How does a small helical protein hold on to a surface that is greasy at one end and positively charged at the other? That was the problem posed by a site on a PTS EIIB type-2 domain-containing protein from the Terrabacteria group. One helix and its neighboring loops offered methionines, a leucine and exposed glycine backbone, then small polar groups, then arginines.

The target sequence was: MTSIHGGSIRKVVVACDAGMGSSVMLASQLRRELRGAPVIVEHHSIATIPDDADVVLCQLGLAGRARAGAPGSVVVGFRMFLGDPAVARVVAAVKQGGVVFGTPGS

The starting design, a 73-residue minibinder, was: SNSVVERFKRLFAEFVKNHPEYAELFAESYADYLAYIQELANSDDEEDQEEAEVLAAAFTKWMHQEVKRREAA

Computed backbone of the complex, before any changes:
Amino acid sequence: MTSIHGGSIRKVVVACDAGMGSSVMLASQLRRELRGAPVIVEHHSIATIPDDADVVLCQLGLAGRARAGAPGSVVVGFRMFLGDPAVARVVAAVKQGGVVFGTPGS
Amino acid sequence: SNSVVERFKRLFAEFVKNHPEYAELFAESYADYLAYIQELANSDDEEDQEEAEVLAAAFTKWMHQEVKRREAA
Repeated sequence: MTSIHGGSIRKVVVACDAGMGSSVMLASQLRRELRGAPVIVEHHSIATIPDDADVVLCQLGLAGRARAGAPGSVVVGFRMFLGDPAVARVVAAVKQGGVVFGTPGS
Repeated sequence: SNSVVERFKRLFAEFVKNHPEYAELFAESYADYLAYIQELANSDDEEDQEEAEVLAAAFTKWMHQEVKRREAA
């Protein structure tokens, strides 16, 4: 999936390699920023992304694997665990309504 | 306040002392967690202060589990 309207987002998944604890922190930040919105935030490994994930956030280097494992999700790659603009765009789309575009394929 | 922050710093310093070969592996993640835990601990929101404790515990557990996993291989 290549894009989704923010009003349609119900589940955001932060996906990581098994050894990446910083994804837990990012999921915590997202839950805090999205308090009150009808959106669930989960943290999963790339291998266990649930089928009902609308948006998958992962580091750019993992985006290809995330697209392969989650073809029904919009995959958004980020570079920074704190303050990344791609993450901010997902939050803004949920809160304000807008389109989230997936990160282009490698 | 800063009690969770000081405990988190102390636990990481102890981890680095005991596992110097793993310190670099966690350094960037630690810096990110520390910054966020400081923000949460300074918040007036009780949920934020509780989350600081949860994250400090989760990071500490993750470090020790990762060392165990790598040494078992």

Every structure and outcome here was computed by a structural model, and none was verified by measurement. The binder met the target mainly through its second and third helices. Each mutant carried one swap and was compared with the best design so far, called the working design.

Against the target, the Asp48 to Asn mutant was predicted to perform far worse than the starting design. Asp48, on the binder's third helix, had rested against target Arg32 and formed salt bridges with it and Arg35. Asparagine has nearly the same shape but no charge, and the model could no longer place the binder reliably, which suggested that the charge mattered.

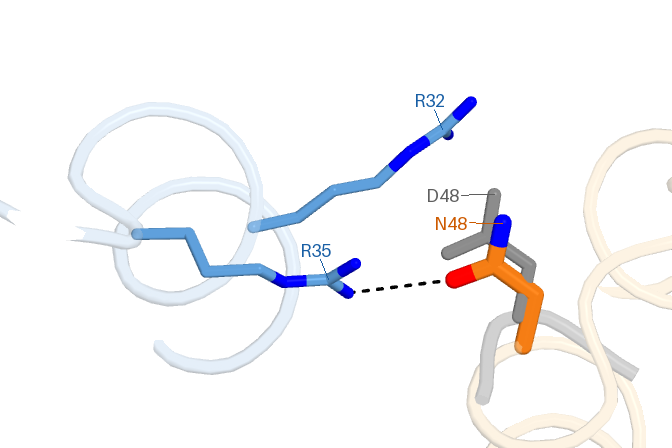
Asp48 to Asn, with the old side chain in gray, the new one in orange, and target Arg32 and Arg35 in blue. Each close-up shows one of several predicted models, with close polar atoms joined by dashes; a bond that most other predictions lack is treated as absent in the text.

For Asp48 to Leu, predicted binding was sharply down. Leucine could in principle lie along an arginine's carbon chain, but it cannot pair with the charged tip. Again no convincing complex emerged, consistent with a need for an acid here.

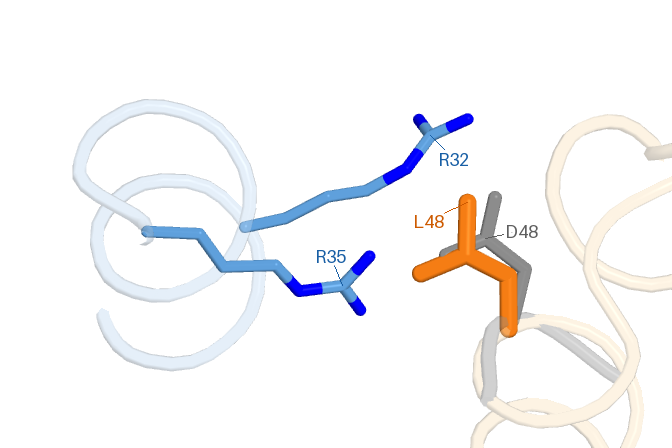
Asp48 to Leu, overlaid on the earlier design's pose beside target Arg32 and Arg35.

When Tyr36 was swapped to Leu, the hold on the target was expected to weaken greatly. This tyrosine on the second helix had spread across target Met25, Ser28 and Gln29, in the middle of the site. The mutant had no dependable binding position, perhaps because leucine lacked the ring's reach and flat face.

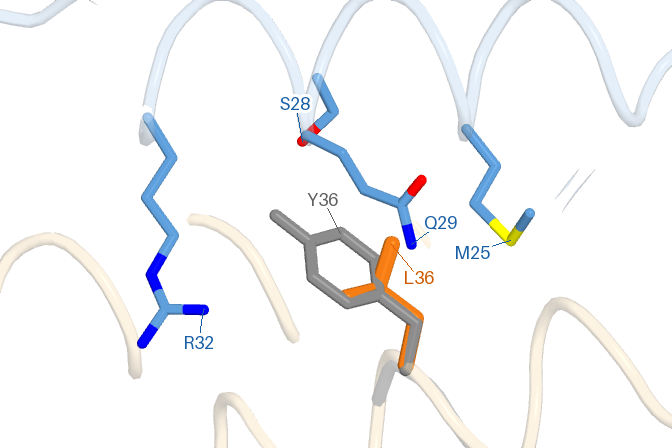
Tyr36 to Leu, overlaid on the earlier pose with target Met25, Ser28, Gln29 and Arg32.

Next came Tyr36 to Asn, which made predicted binding much worse and left the docking uncertain. With neither a smaller greasy residue nor a smaller polar one able to stand in, the broad aromatic side chain was probably what suited this patch.

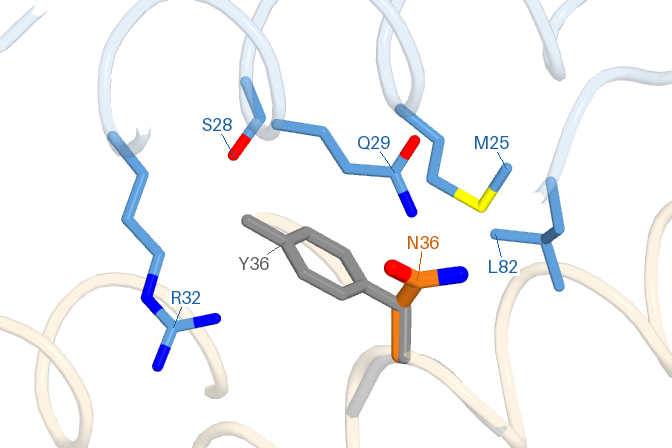
Tyr36 to Asn, overlaid on the earlier pose with target Met25, Ser28, Gln29, Arg32 and Leu82.

Asp45 to Thr, in the loop between the binder's second and third helices, had a roughly neutral influence on predicted binding. The aspartate had formed a salt bridge with target Arg35, which threonine only grazed. Binder Glu47 and Asp48 also paired with that arginine and may have covered the loss. The swap was not kept.

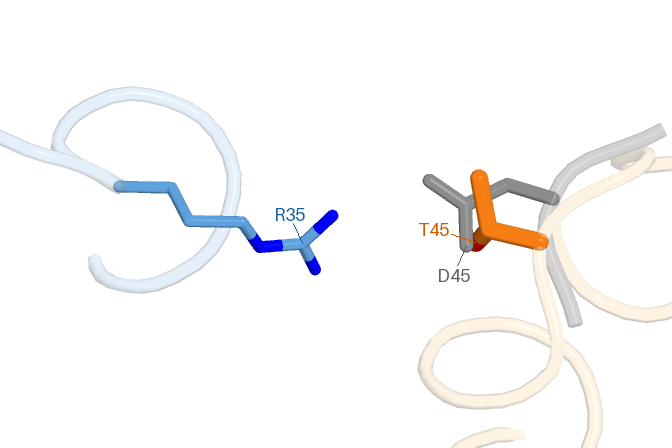
Asp45 to Thr beside target Arg35.

Modeling suggested that, with Tyr33 to Phe, the binder lost much of its affinity. The ring, on the second helix, still lay against target Gly21 and Met25, but removing the hydroxyl cost the hydrogen bond to the Gly21 backbone. The binder also lost hydrogen bonds from Ser29 to target Ser22 and from Trp62 to target Gly19, plus Asp32's contact with target Leu82. A new salt bridge from Glu51 to target Arg31 did not compensate. The hydroxyl may have helped align this whole end of the interface.

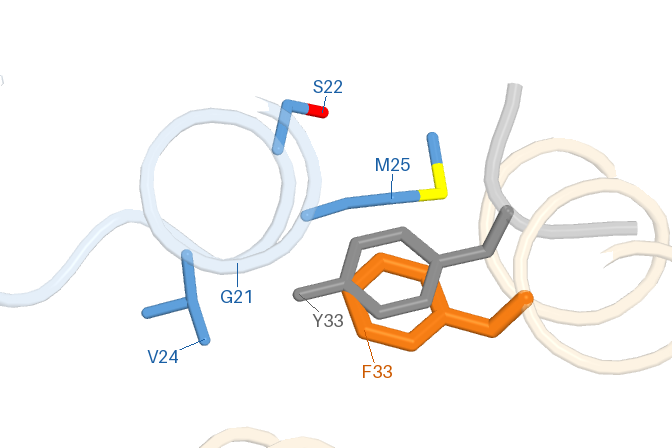
Tyr33 to Phe among target Gly21, Ser22, Val24 and Met25.

The Glu47 to Lys mutant performed worse than the working design in the model. On the third helix, a salt bridge with target Arg35 gave way to simple packing, and putting like charges together probably carried a cost. Binder Ser29 again lost its bond to target Ser22, while Glu51 picked up target Arg31.

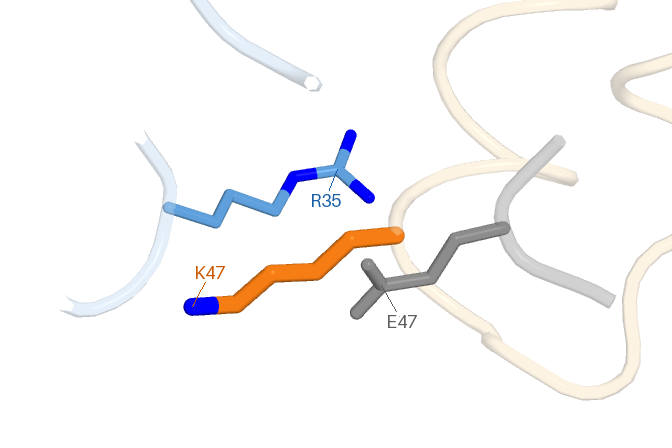
Glu47 to Lys beside target Arg35.

The call for Glu24 to Ala was that predicted binding stayed about flat. Neither residue at this second-helix position made lasting contact with the target. Binder Trp62 lost its hydrogen bond to target Gly19 and its contact with Met20, apparently at little cost. The working design stayed as it was.

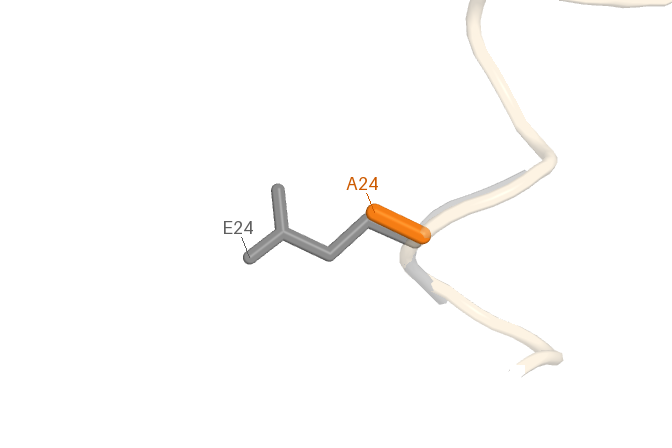
Glu24 to Ala, with no target residue near enough to be drawn.

With Trp62 swapped to Ser, contact with the target was predicted to weaken severely. From the third helix, the tryptophan had covered the target's Gly19, Met20 and Gly21 loop and hydrogen-bonded to the Gly19 backbone. Glycines leave room for a flat ring to lie close. Serine was presumably too small to cover them, and the binder found no clear placement.

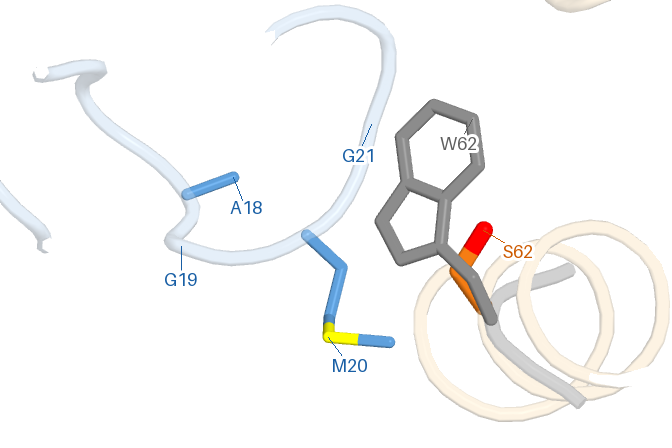
Trp62 to Ser near target Ala18, Gly19, Met20 and Gly21.

Then there was Glu51 to Leu, which greatly worsened computed binding. Glu51, on the third helix, had hydrogen-bonded to target Ser28. Leucine cannot do that and may have left the serine's hydroxyl without a partner. The model produced no trustworthy complex.

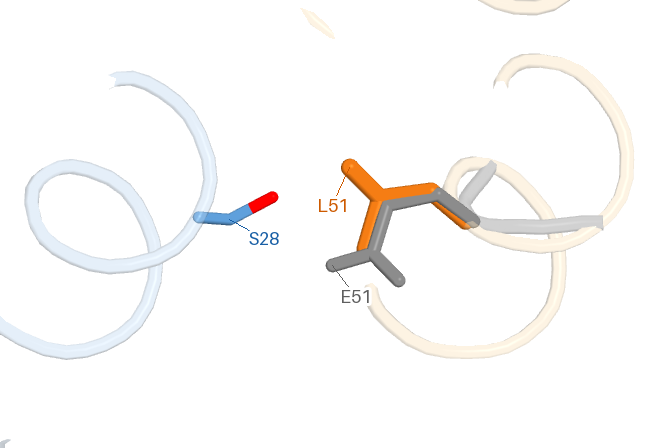
Glu51 to Leu, overlaid on the earlier pose beside target Ser28.

Trp62 to Tyr strongly disfavored binding in the model. Although tyrosine is aromatic and can donate a hydrogen bond, the mutant had no reliable fit to the target. The glycine-rich loop seemed to need the larger surface or particular shape of tryptophan.

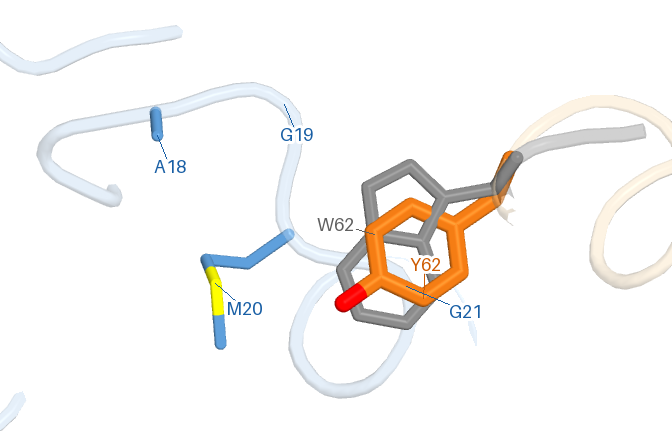
Trp62 to Tyr near target Ala18, Gly19, Met20 and Gly21.

Upon Ala35 to Thr, modeling suggested that the binder gained a great deal of affinity. The alanine, on the second helix, had scarcely reached target Leu82, whereas threonine settled against it, probably filling a gap with its branched side chain. Binder Trp62 lost its hydrogen bond and packing with target Gly19, yet the mutant came out well ahead and became the working design.

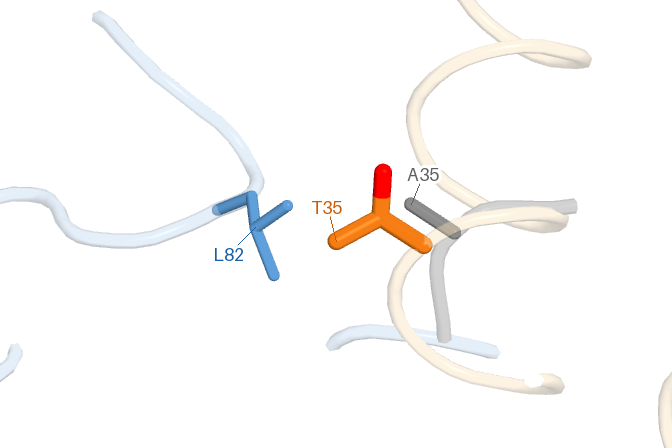
Ala35 to Thr beside target Leu82.

The Leu55 to Pro mutant was predicted to perform far worse than this new working design. Leu55 had leaned on target Ser28 from within the third helix. Proline shortens the side chain and breaks a helix's backbone hydrogen bonding, and either could explain why no clear binding mode remained.

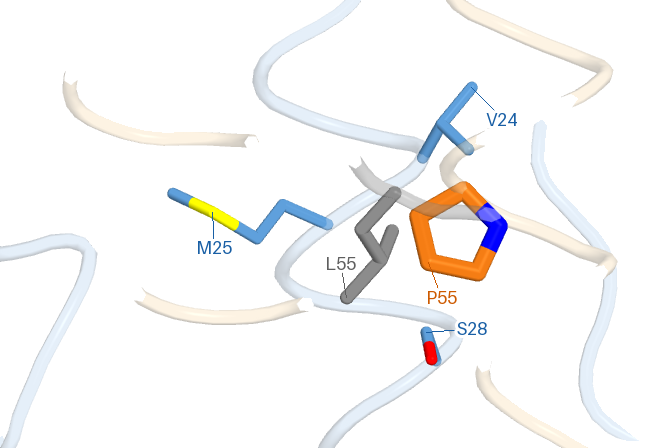
Leu55 to Pro near target Val24, Met25 and Ser28.

For Tyr33 to Phe, now alongside Thr35, predicted binding was again far down. Phenylalanine touched target Gly21 and Met25 but could not keep the backbone hydrogen bond. Binder Ser29 lost its bond to target Ser22, Thr35 came off Leu82, and Tyr36 came off Ser28, although binder Glu51 gained contacts with target Ser28 and Arg31. The repeat strengthened the case that the hydroxyl helped seat the second helix.

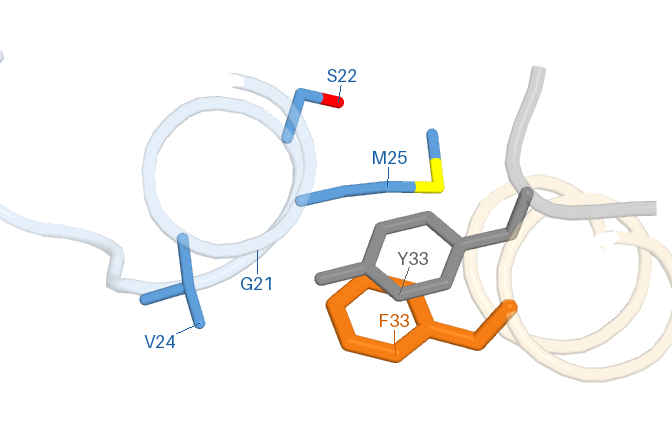
Tyr33 to Phe with target Gly21, Ser22, Val24 and Met25.

When Asp32 was swapped to Ile, binding was expected to become much weaker. Asp32, on the second helix, had rested on target Met25, so a hydrophobic replacement might have seemed a natural match. Yet the model could not dock the mutant with confidence, and the old contact did not explain why.

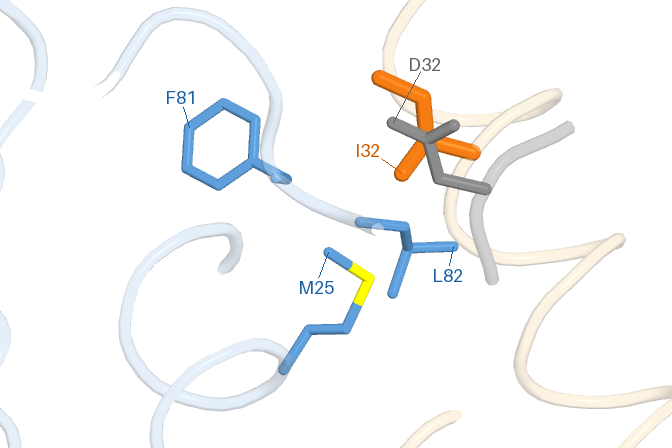
Asp32 to Ile near target Met25, Phe81 and Leu82.

Next was Leu55 to Thr, which left predicted binding far poorer and the complex ill defined. Threonine is shorter and more polar than leucine, and less comfortable in a helix. It probably could not reproduce the fit against target Ser28.

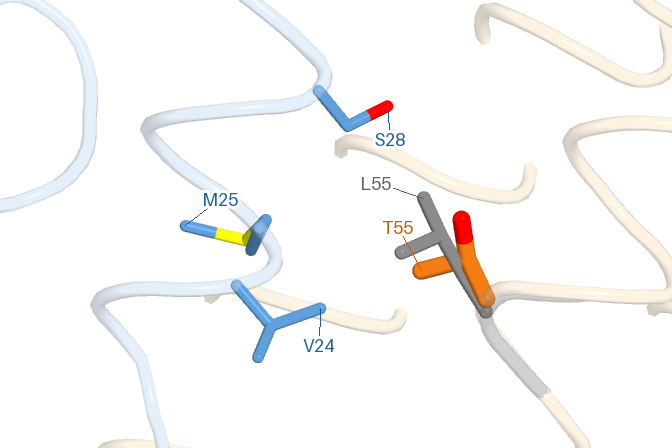
Leu55 to Thr, overlaid on the earlier pose with target Val24, Met25 and Ser28.

Glu47 to Phe heavily disfavored modeled binding. The ring lay against target Arg31, Arg32 and Arg35, but the salt bridge to Arg35 was gone. Binder Glu51 gained a salt bridge with target Arg31 and Trp62 returned to Gly19, while Ser29, Thr35 and Tyr36 lost their contacts with target Ser22, Leu82 and Ser28, respectively. Besides removing a charge, the bulky ring may have shifted the binder.

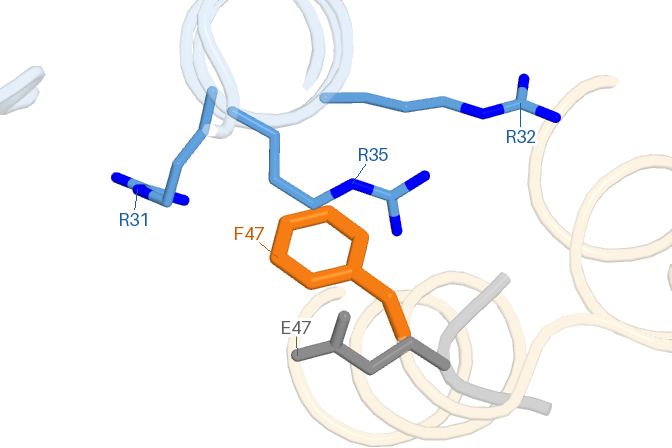
Glu47 to Phe among target Arg31, Arg32 and Arg35.

Modeling suggested that Ser29 to Pro gave the binder a gain in affinity. The serine, on the second helix, had hydrogen-bonded to target Ser22, which proline only brushed, so the contacts did not account for the improvement. Proline may have stiffened the local backbone in a useful shape. This mutant became the working design.

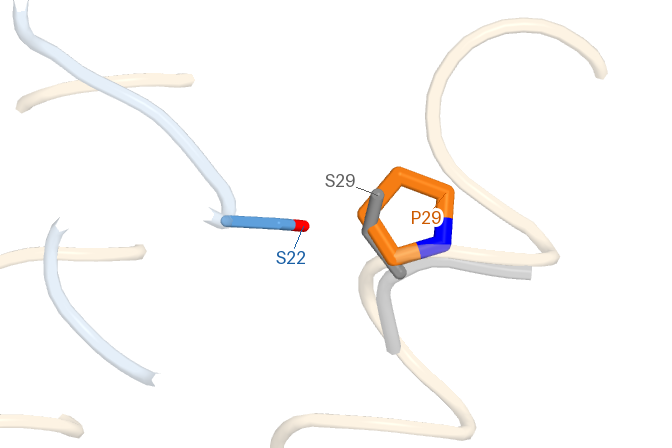
Ser29 to Pro beside target Ser22.

Against the target, the Leu55 to Phe mutant was predicted to do far worse than the working design. Leucine had by now nestled against target Val24 and Ser28, and phenylalanine gave no settled complex. Its rigid ring was probably too bulky there. Together with proline and threonine, it pointed to a space that suited leucine's size and shape.

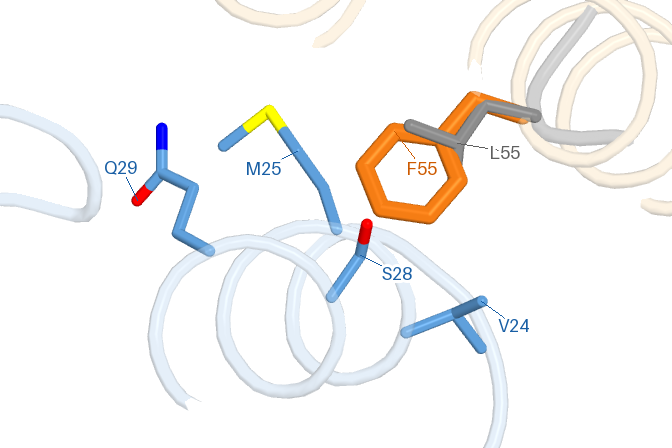
Leu55 to Phe, overlaid on the earlier pose with target Val24, Met25, Ser28 and Gln29.

The best design overall carried Ala35 to Thr and Ser29 to Pro. It had a confidently modeled interface and was predicted to bind far better than the start.

Its sequence was: SNSVVERFKRLFAEFVKNHPEYAELFAEPYADYLTYIQELANSDDEEDQEEAEVLAAAFTKWMHQEVKRREAA

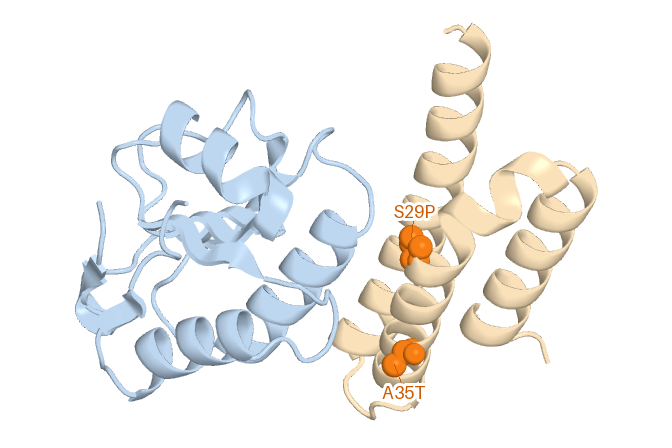
The final complex, with the target in pale blue, the binder in pale orange, and the changed side chains Pro29 and Thr35 as orange spheres.

At the greasy end and middle of this site, the predictions favored specific aromatics on the binder: Trp62 over target Met20 and Gly21, Tyr33 with its hydroxyl on the Gly21 backbone, and Tyr36 across target Met25, Ser28 and Gln29. Around them, they favored Leu55 against target Val24 and Ser28, Glu51 as a hydrogen-bond partner for Ser28, Asp32 over isoleucine beside target Met25, and Thr35 to reach target Leu82. Proline suited binder position 29, though not position 55.

At the charged end, the predictions favored acids, especially binder Asp48 paired with target Arg32 and Arg35. Glu47 was preferred to lysine or phenylalanine, even though it only packed against Arg35 in the final model. Binder Glu39 and Leu40 also met target Arg32 but were never varied, while the Asp45 salt bridge and the hydrogen bonds from Ser29 and Trp62 appeared dispensable. The swaps to avoid, by these predictions, were those that neutralized Asp48, set a positive charge beside the arginines, trimmed the aromatics, reshaped Leu55, or traded an interface acid for a hydrophobic side chain.